Designing a minibinder for a Flavobacteriales ATPase

The target is an ATPase, or possibly one domain of it, from an unclassified Flavobacteriales bacterium.

Target sequence: MPRKLILIGPESTGKTTLSIYLAKLYNFDLIAEYSREYLSKKNNSYSYVDLKKIAIQQNQIEKDNNSEKIIIDTDLLTIKIWSEFKYGSCDPEIEKIISSYDRNKRYYLLLNDDIKWEYDPLRKNKNDRSEIFALHKNLLEKKGFNYSIIRGTAINRINNAIKVVEERFLSKN

Starting binder, 79 residues: NEEEDEGEPVSPEGVAKYFKRLEKKFPDNEEVVYEILVLAAALGFTPKQFKEFAEKLEEMDDEELKEEAKKAMERVQKQ

Modelled complex:
């Protein structure tokens, strides 16, 4: 039975909103995306080394949570993609942590880039969403992680996510 | 106040009900309407608070709606 439900995918796909709602709906602990806190303290200015610092802290926060079921808004898979997309490489420590992920305890919800909402001024990668989505999908498949794609907009997205959670994350089959 | 309320979350059906009303007023901003309503439910609004908030949204124009969405996301991100 998977223990960790991870929402993953490009920016502005509704990951954060959906993760918060699902955590409230099921009364699960939520691990928020740490990069938001980290970057706010640096005025969104960062370097290659900052991605390693974010990854290490994000991993520690996850490891310190002992709840039976948790929801995670973004994990190190996204940080790896981010690092490679921006810098052409990824720190070996990030790779080492990812290689330690237990595939049987993790279930991913990969959000499709269906949203047409205008991006807020802080988003920098609006035109790359389709490419970022494909990178996430390829990484999940390449590494053998269990996942489902969440399609749809607005209420349809919530309903589709709930169906997958009930059938794939919470099911005892 | 969310901790003391212990209230149940607004159901997906409750969110959908008000979404259908509000999307008619904001046809070009349906995702903004969706996000505001889902964030309100996730922040722990009781069904009564949710109804009152949705009715307040019906009195807004598109620009006020976008500002409310920004405020809601900022509240969420500070938690």
């Amino acid at each position: 039975m998977p223990r960790k439900l991870i929402l993953i995918g490009p920016e502005s796909t509704g990951k954060t909103t959906l993760s918060i709602y699902l955590a409230k709906l099921y009364n699960f602990d939520l691990i928020a995306e740490y990069s938001r806190e980290y970057l706010s303290k640096k005025n969104n200015s960062y370097s290659y080394v900052d991605l390693k610092k974010i990854a290490i802290q994000q991993n520690q926060i996850e490891k310190d949570n002992n709840s039976e079921k948790i929801i995670i808004d973004t994990d190190l898979l996204t940080i790896k993609i981010w690092s490679e997309f921006k810098y052409g490489s990824c720190d070996p420590e990030i790779e080492k942590i990812i290689s330690s992920y237990d595939r049987n305890k993790r279930y991913y919800l990969l959000l499709n880039d269906d949203i047409k909402w205008e991006y807020d001024p802080l988003r920098k990668n609006k035109n790359d969403r389709s490419e970022i989505f494909a990178l996430h999908k390829n990484l999940l498949e390449k590494k053998g992680f269990n996942y489902s794609i969440i399609r749809g907009t607005a209420i349809n997205r919530i309903n589709n996510a709930i169906k997958v959670v009930e059938e794939r994350f919470l099911s005892k089959n | 106040n969310e901790e003391e309320d212990e209230g149940e979350p607004v159901s997906p059906e409750g969110v959908a009900k008000y979404f259908k009303r509000l999307e008619k007023k904001f046809p070009d901003n349906e995702e903004v309407v969706y996000e505001i309503l889902v964030l309100a439910a996730a922040l722990g609004f009781t069904p009564k608070q949710f109804k009152e908030f949705a009715e307040k949204l019906e009195e807004m124009d598109d620009e006020e709606l976008k500002e409310e969405a920004k405020k809601a996301m900022e509240r969420v991100q500070k938690q």

The binder's second helix runs across the target's Thr17, Ile20 and Tyr21 and reaches its Ala154, Ile155 and Ile158. Binder helix 1 meets the target's Leu25, Ile155 and Ile162, while helix 4 touches its Ile20. All structures and binding effects here are computed estimates that experiments would have to confirm. Swaps are always in the binder, and each variant is compared with the parent, the best design up to that point.

Variant 1. The swaps are E30T, Y34A and A41S, all in helix 2. Glu30 grazes target Thr153, Tyr34 rests on target Ala154, Ile155 and Ile158, and Ala41 lies against target Tyr21. The combination is predicted to boost binding greatly and becomes the parent. Thr30 brushes target Ala154, Ala34 keeps Ala154 and Ile155, and Ser41 keeps Tyr21. Binder Ala42 and Met73 gain contacts, while Val10, Val15 and Ala16 lose theirs. Removing the bulky ring may let the helix settle better, though no swap is tested alone.

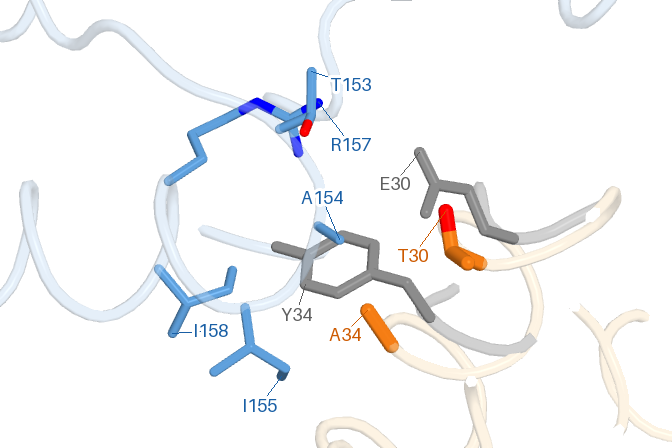
Y34A and E30T near target Thr153, Ala154, Ile155 and Ile158, with old side chains gray, new ones orange and target residues blue. In every panel, a dashed line is a polar contact in that particular model; the discussion ignores those that don't recur across predictions.

Variant 2. A16V, A34V and E35W enlarge three side chains. Ala16 skims target Ile155 and Asn159, Ala34 touches target Ala154 and Ile155, and Glu35 lies on target Thr17. Computed binding goes down sharply, so the parent stays. Val16 packs against target Ile155, Val34 adds Ile158 and Trp35 remains on Thr17, but binder Glu31 loses its salt bridge to target Arg157. The added bulk may crowd a close fit.

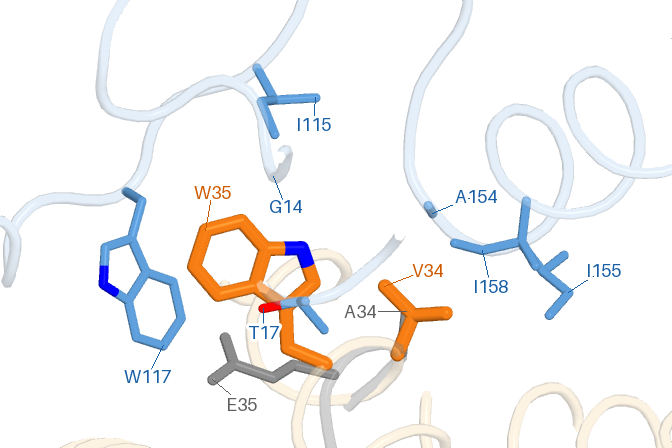
A34V and E35W beside target Thr17, Ala154, Ile155 and Ile158.

Variant 3. F19Y and S41Y introduce two tyrosines. Phe19, in helix 1, sits on target Ala154 and Ile155, and Ser41 touches target Tyr21. This variant is superior by the score and takes over as parent. Tyr19 keeps both partners, while Tyr41 spreads across target Tyr21, Lys24 and Leu25. That broader coverage may outweigh the contacts lost by binder Leu39 and Ala42, although the new hydroxyl at 19 could also contribute.

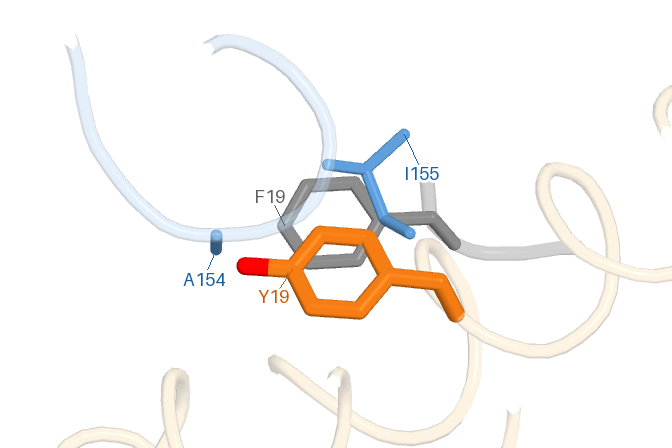
F19Y against target Ala154 and Ile155.

Variant 4. V38L and V76I each add one carbon. Val38 contacts target Thr17 and Tyr21, and Val76, in helix 4, contacts target Ile20. The pair is expected to hurt binding and is dropped. Leu38 extends to target Ile155 and Ile158, and Ile76 stays on Ile20. These extra contacts do not explain the decline, but leucine may be too large for the space between the target's helices.

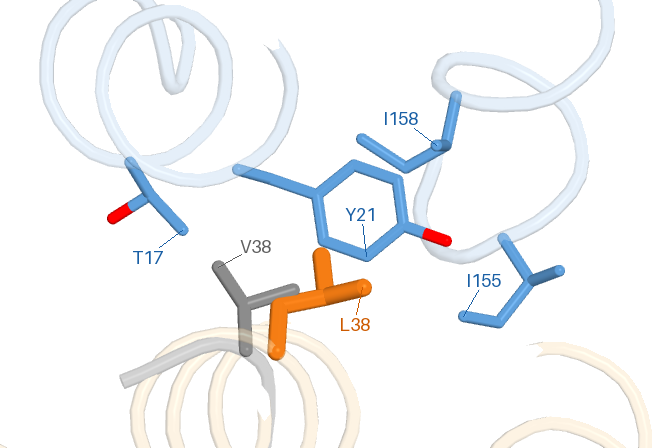
V38L among target Thr17, Tyr21, Ile155 and Ile158.

Variant 5. Next come P12I, Y19V and K66Y. Pro12 lightly touches target Tyr21 and Leu25, Tyr19 covers target Ala154 and Ile155, and Lys66 has no stable partner. By the model, this variant is far less likely to bind, and the parent stands. The binder shifts, with Ile12 meeting target Tyr21 and Tyr66 meeting target Trp117. Val19 makes no lasting contact, and binder Glu31 loses its hold on target Ala154 and Arg157. Valine may be too short to replace the ring at 19.

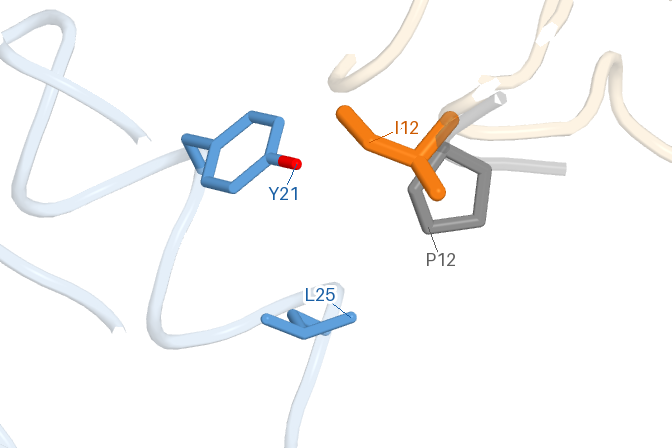
P12I near target Tyr21 and Leu25.

Variant 6. Y19H and Y41A replace the tyrosine on target Ala154 and Ile155 and the one on target Tyr21, Lys24 and Leu25. The result is inferior by the score and is set aside. His19 retains only target Ile155, and Ala41 only Tyr21. The pose moves, adding contacts around binder residues 9 to 12 but parting binder Glu31 from target Thr153 and Ala154. Histidine, being smaller and more polar, may cover this nonpolar patch less well, though either swap could be responsible.

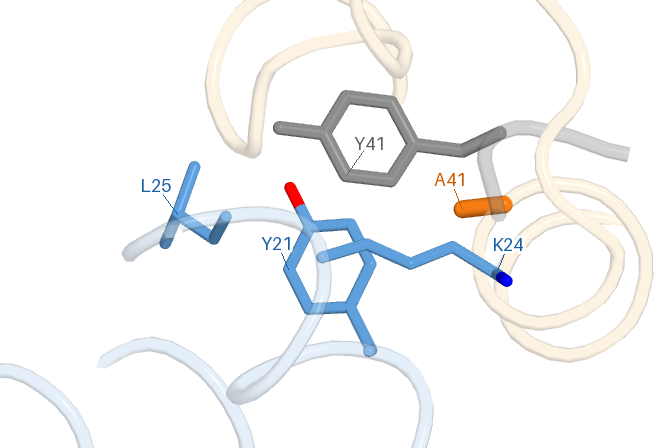
Y41A facing target Tyr21, Lys24 and Leu25.

Variant 7. This variant combines A16I and E31Y. Ala16 has no persistent contact in this parent. Glu31 packs against target Ile115, Thr153 and Ala154, hydrogen bonds to the Ala154 backbone and forms a salt bridge with Arg157. The swaps are predicted to diminish binding greatly, and neither is kept. Ile16 reaches target Ile155, but Tyr31 merely grazes target Lys116 and Glu118, and binder Glu35 and Met73 lose contacts. A large neutral ring probably cannot reproduce the carboxylate's fit.

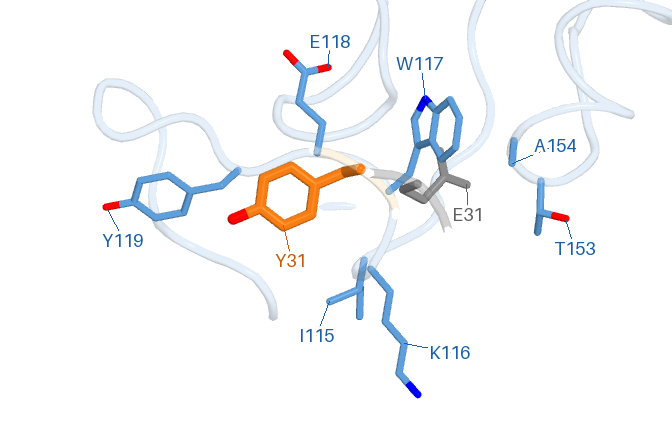
E31Y amid target Ile115, Lys116, Glu118, Thr153 and Ala154.

Variant 8. The swaps are Y19F, D28E and V38A. Tyr19 lies on target Ala154 and Ile155, the loop residue Asp28 has no regular partner, and Val38 touches target Thr17 and Tyr21. Computed binding is essentially unchanged, so the parent remains. Phe19 keeps both contacts, Glu28 finds none, and Ala38 holds only target Tyr21. The salt bridge from binder Glu31 disappears. Unless effects cancel, that bridge, the hydroxyl at 19 and the extra bulk at 38 all seem dispensable.

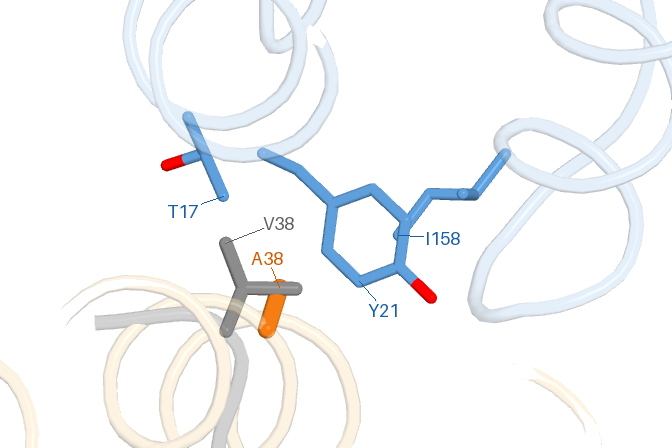
V38A beside target Thr17, Tyr21 and Ile158.

Variant 9. E35Q, V38A and Y41A all fall along helix 2. Glu35 touches target Thr17, Val38 touches Thr17 and Tyr21, and Tyr41 spans Tyr21, Lys24 and Leu25. Together they are expected to help binding, and all three carry forward. Gln35 hydrogen bonds to target Thr17, and both alanines lie on Tyr21. Binder Pro12 gains target Leu25 and Ile162, and binder Leu39 regains Thr17, although Glu31's salt bridge and Ala34's contact with target Ile155 are lost. A neutral amide and a flatter helix face may seat the binder better. Y41A also appears in variant 6, so its value may depend on the accompanying swaps.

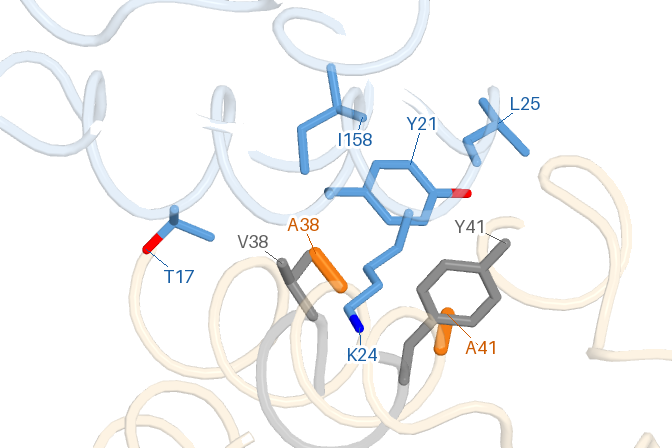
V38A and Y41A opposite target Thr17, Tyr21, Lys24 and Leu25.

Variant 10. E31F, A34Y and Q35H put three rings on helix 2. Glu31 and Gln35 hydrogen bond to the target's Ala154 backbone and Thr17, respectively, and Ala34 touches target Ala154. Computed binding drops steeply, and the parent is retained. The model cannot place this binder reliably, so its contacts are unknown. Replacing both hydrogen-bonding residues while restoring bulk at 34 is a plausible cause.

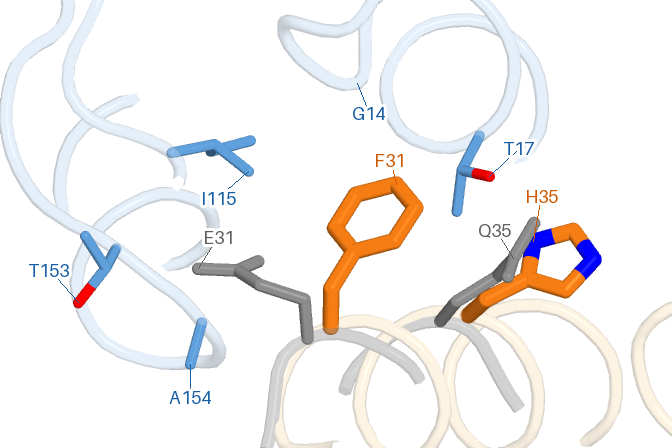
E31F and Q35H laid onto the parent's pose, near target Thr17, Ile115, Thr153 and Ala154.

Variant 11. Here the swaps are S11D, A41L and A42D. Ser11 has no firm contact, while Ala41 and Ala42 rest on target Tyr21 and Lys24, respectively. This design is far inferior by the score and is discarded. No dependable pose emerges. Position 41 has accommodated tyrosine before, so size there is an incomplete explanation. Aspartate at 42 may be costly to bury, even beside a lysine.

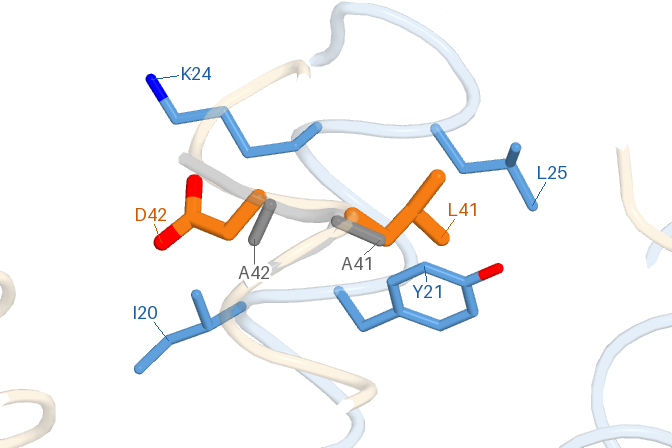
A42D and A41L overlaid on the parent's pose, by target Ile20, Tyr21, Lys24 and Leu25.

Variant 12. P12F, D28K and E31F are tried together. Pro12 sits on target Leu25 and Ile162, Asp28 brushes target Glu118, and Glu31 holds target Ile115, Thr153 and Ala154. The variant is much less likely to bind, by the model, and goes no further. Its placement is uncertain. Phenylalanine cannot make Glu31's hydrogen bond, and a ring at 12 may also disturb the fit of helix 1.

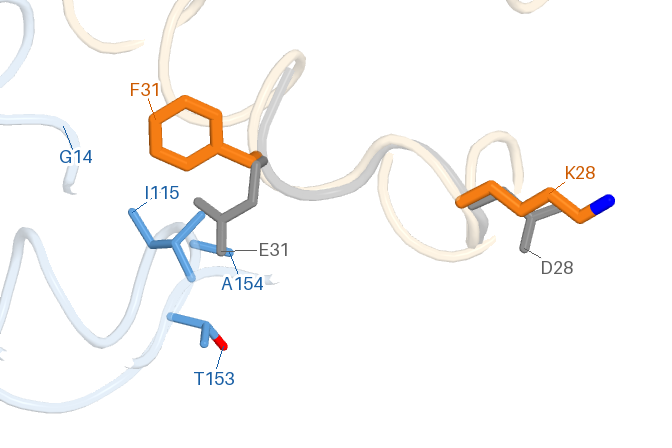
E31F and D28K superimposed on the parent's pose, near target Ile115, Thr153 and Ala154.

Variant 13. E31I, A42S and Q77Y alter the glutamate bonded to target Ala154, the alanine on target Lys24, and a glutamine with no settled contact. They are expected to hurt binding badly, leaving the parent in place. Again the binder has no trustworthy position. Isoleucine is much smaller than the rings tried at 31, which suggests that the missing carboxylate matters beyond size, though the other swaps may share the blame.

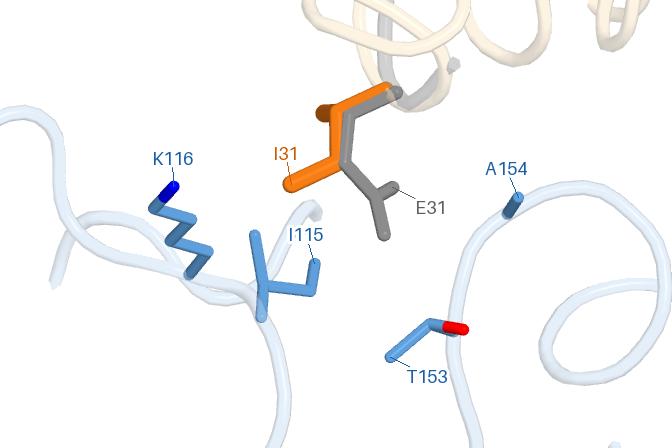
E31I set onto the parent's pose, among target Ile115, Lys116, Thr153 and Ala154.

Variant 14. The swaps are S11A, Y19E and Q79H. Ser11 has no consistent partner, Tyr19 covers target Ala154 and Ile155, and the terminal Gln79 skims target Lys24. Computed binding falls a long way, and none is adopted. With the pose unresolved, the likeliest explanation is that glutamate puts a charge where a ring covered nonpolar surface.

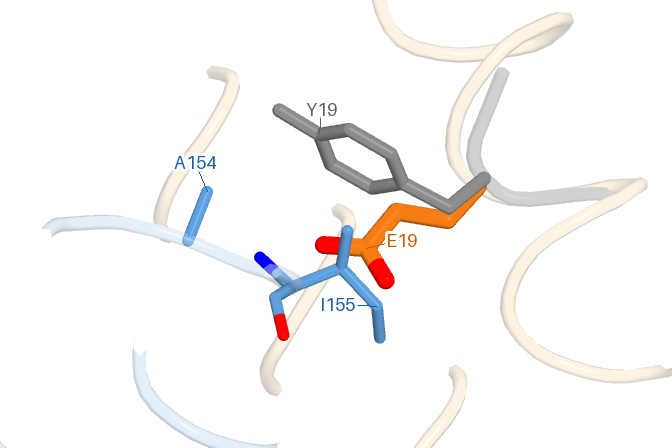
Y19E placed on the parent's pose, next to target Ala154 and Ile155.

Variant 15. A16T comes with K71R and A72I. Ala16 just reaches target Ile155 and Asn159, while Lys71 and Ala72, in helix 4, make no sustained target contact. The set is predicted to boost binding and is kept. Binder Thr16 hydrogen bonds to target Asn159, which the valine and isoleucine side chains tried here cannot do. That bond is the most visible explanation, though Arg71 and Ile72, still without target contacts, could act through the binder's fold.

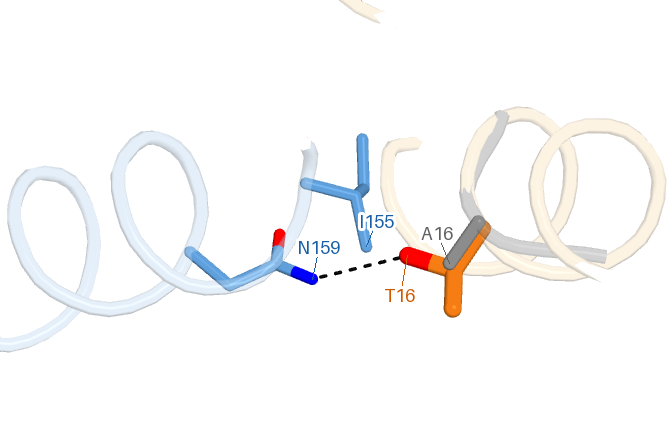
A16T beside target Ile155 and Asn159.

Variant 15 is the best design overall, far superior to the start by the score, and its interface is predicted with confidence. It carries A16T, F19Y, E30T, Y34A, E35Q, V38A, K71R and A72I, with position 41 back to alanine.

Final binder: NEEEDEGEPVSPEGVTKYYKRLEKKFPDNTEVVAQILALAAALGFTPKQFKEFAEKLEEMDDEELKEEAKRIMERVQKQ

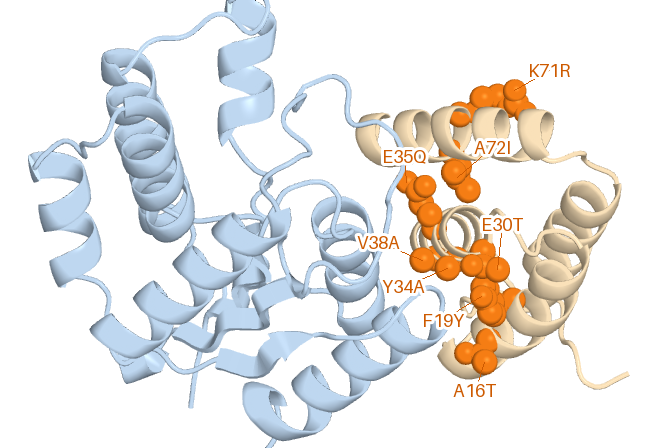
The final complex, with the target pale blue, the binder pale orange and side chains that differ from the start shown as orange spheres.

Against this target, the predictions favor a compact helix face with a few well-placed polar groups. Binder Glu31 hydrogen bonds to the target's Ala154 backbone, and every variant replacing it fares much worse, whereas its salt bridge appears optional. Gln35 and Thr16 in the binder add hydrogen bonds to target Thr17 and Asn159. Position 19 suits tyrosine or phenylalanine over target Ala154 and Ile155. Alanine suits binder positions 34, 38, 41 and 42, facing target Ala154, Tyr21, Ile20 and Lys24, although 41 can also take tyrosine. Binder Pro12 covers target Leu25 and Ile162, while Leu39, Met73 and Val76 supply nonpolar packing around target Ile20.

The predictions argue against replacing binder Glu31 or Pro12, adding bulk at 34, 35 or 38, and putting acidic residues at 19 or 42. Because the swaps always come in groups, these preferences are inferences from patterns across variants.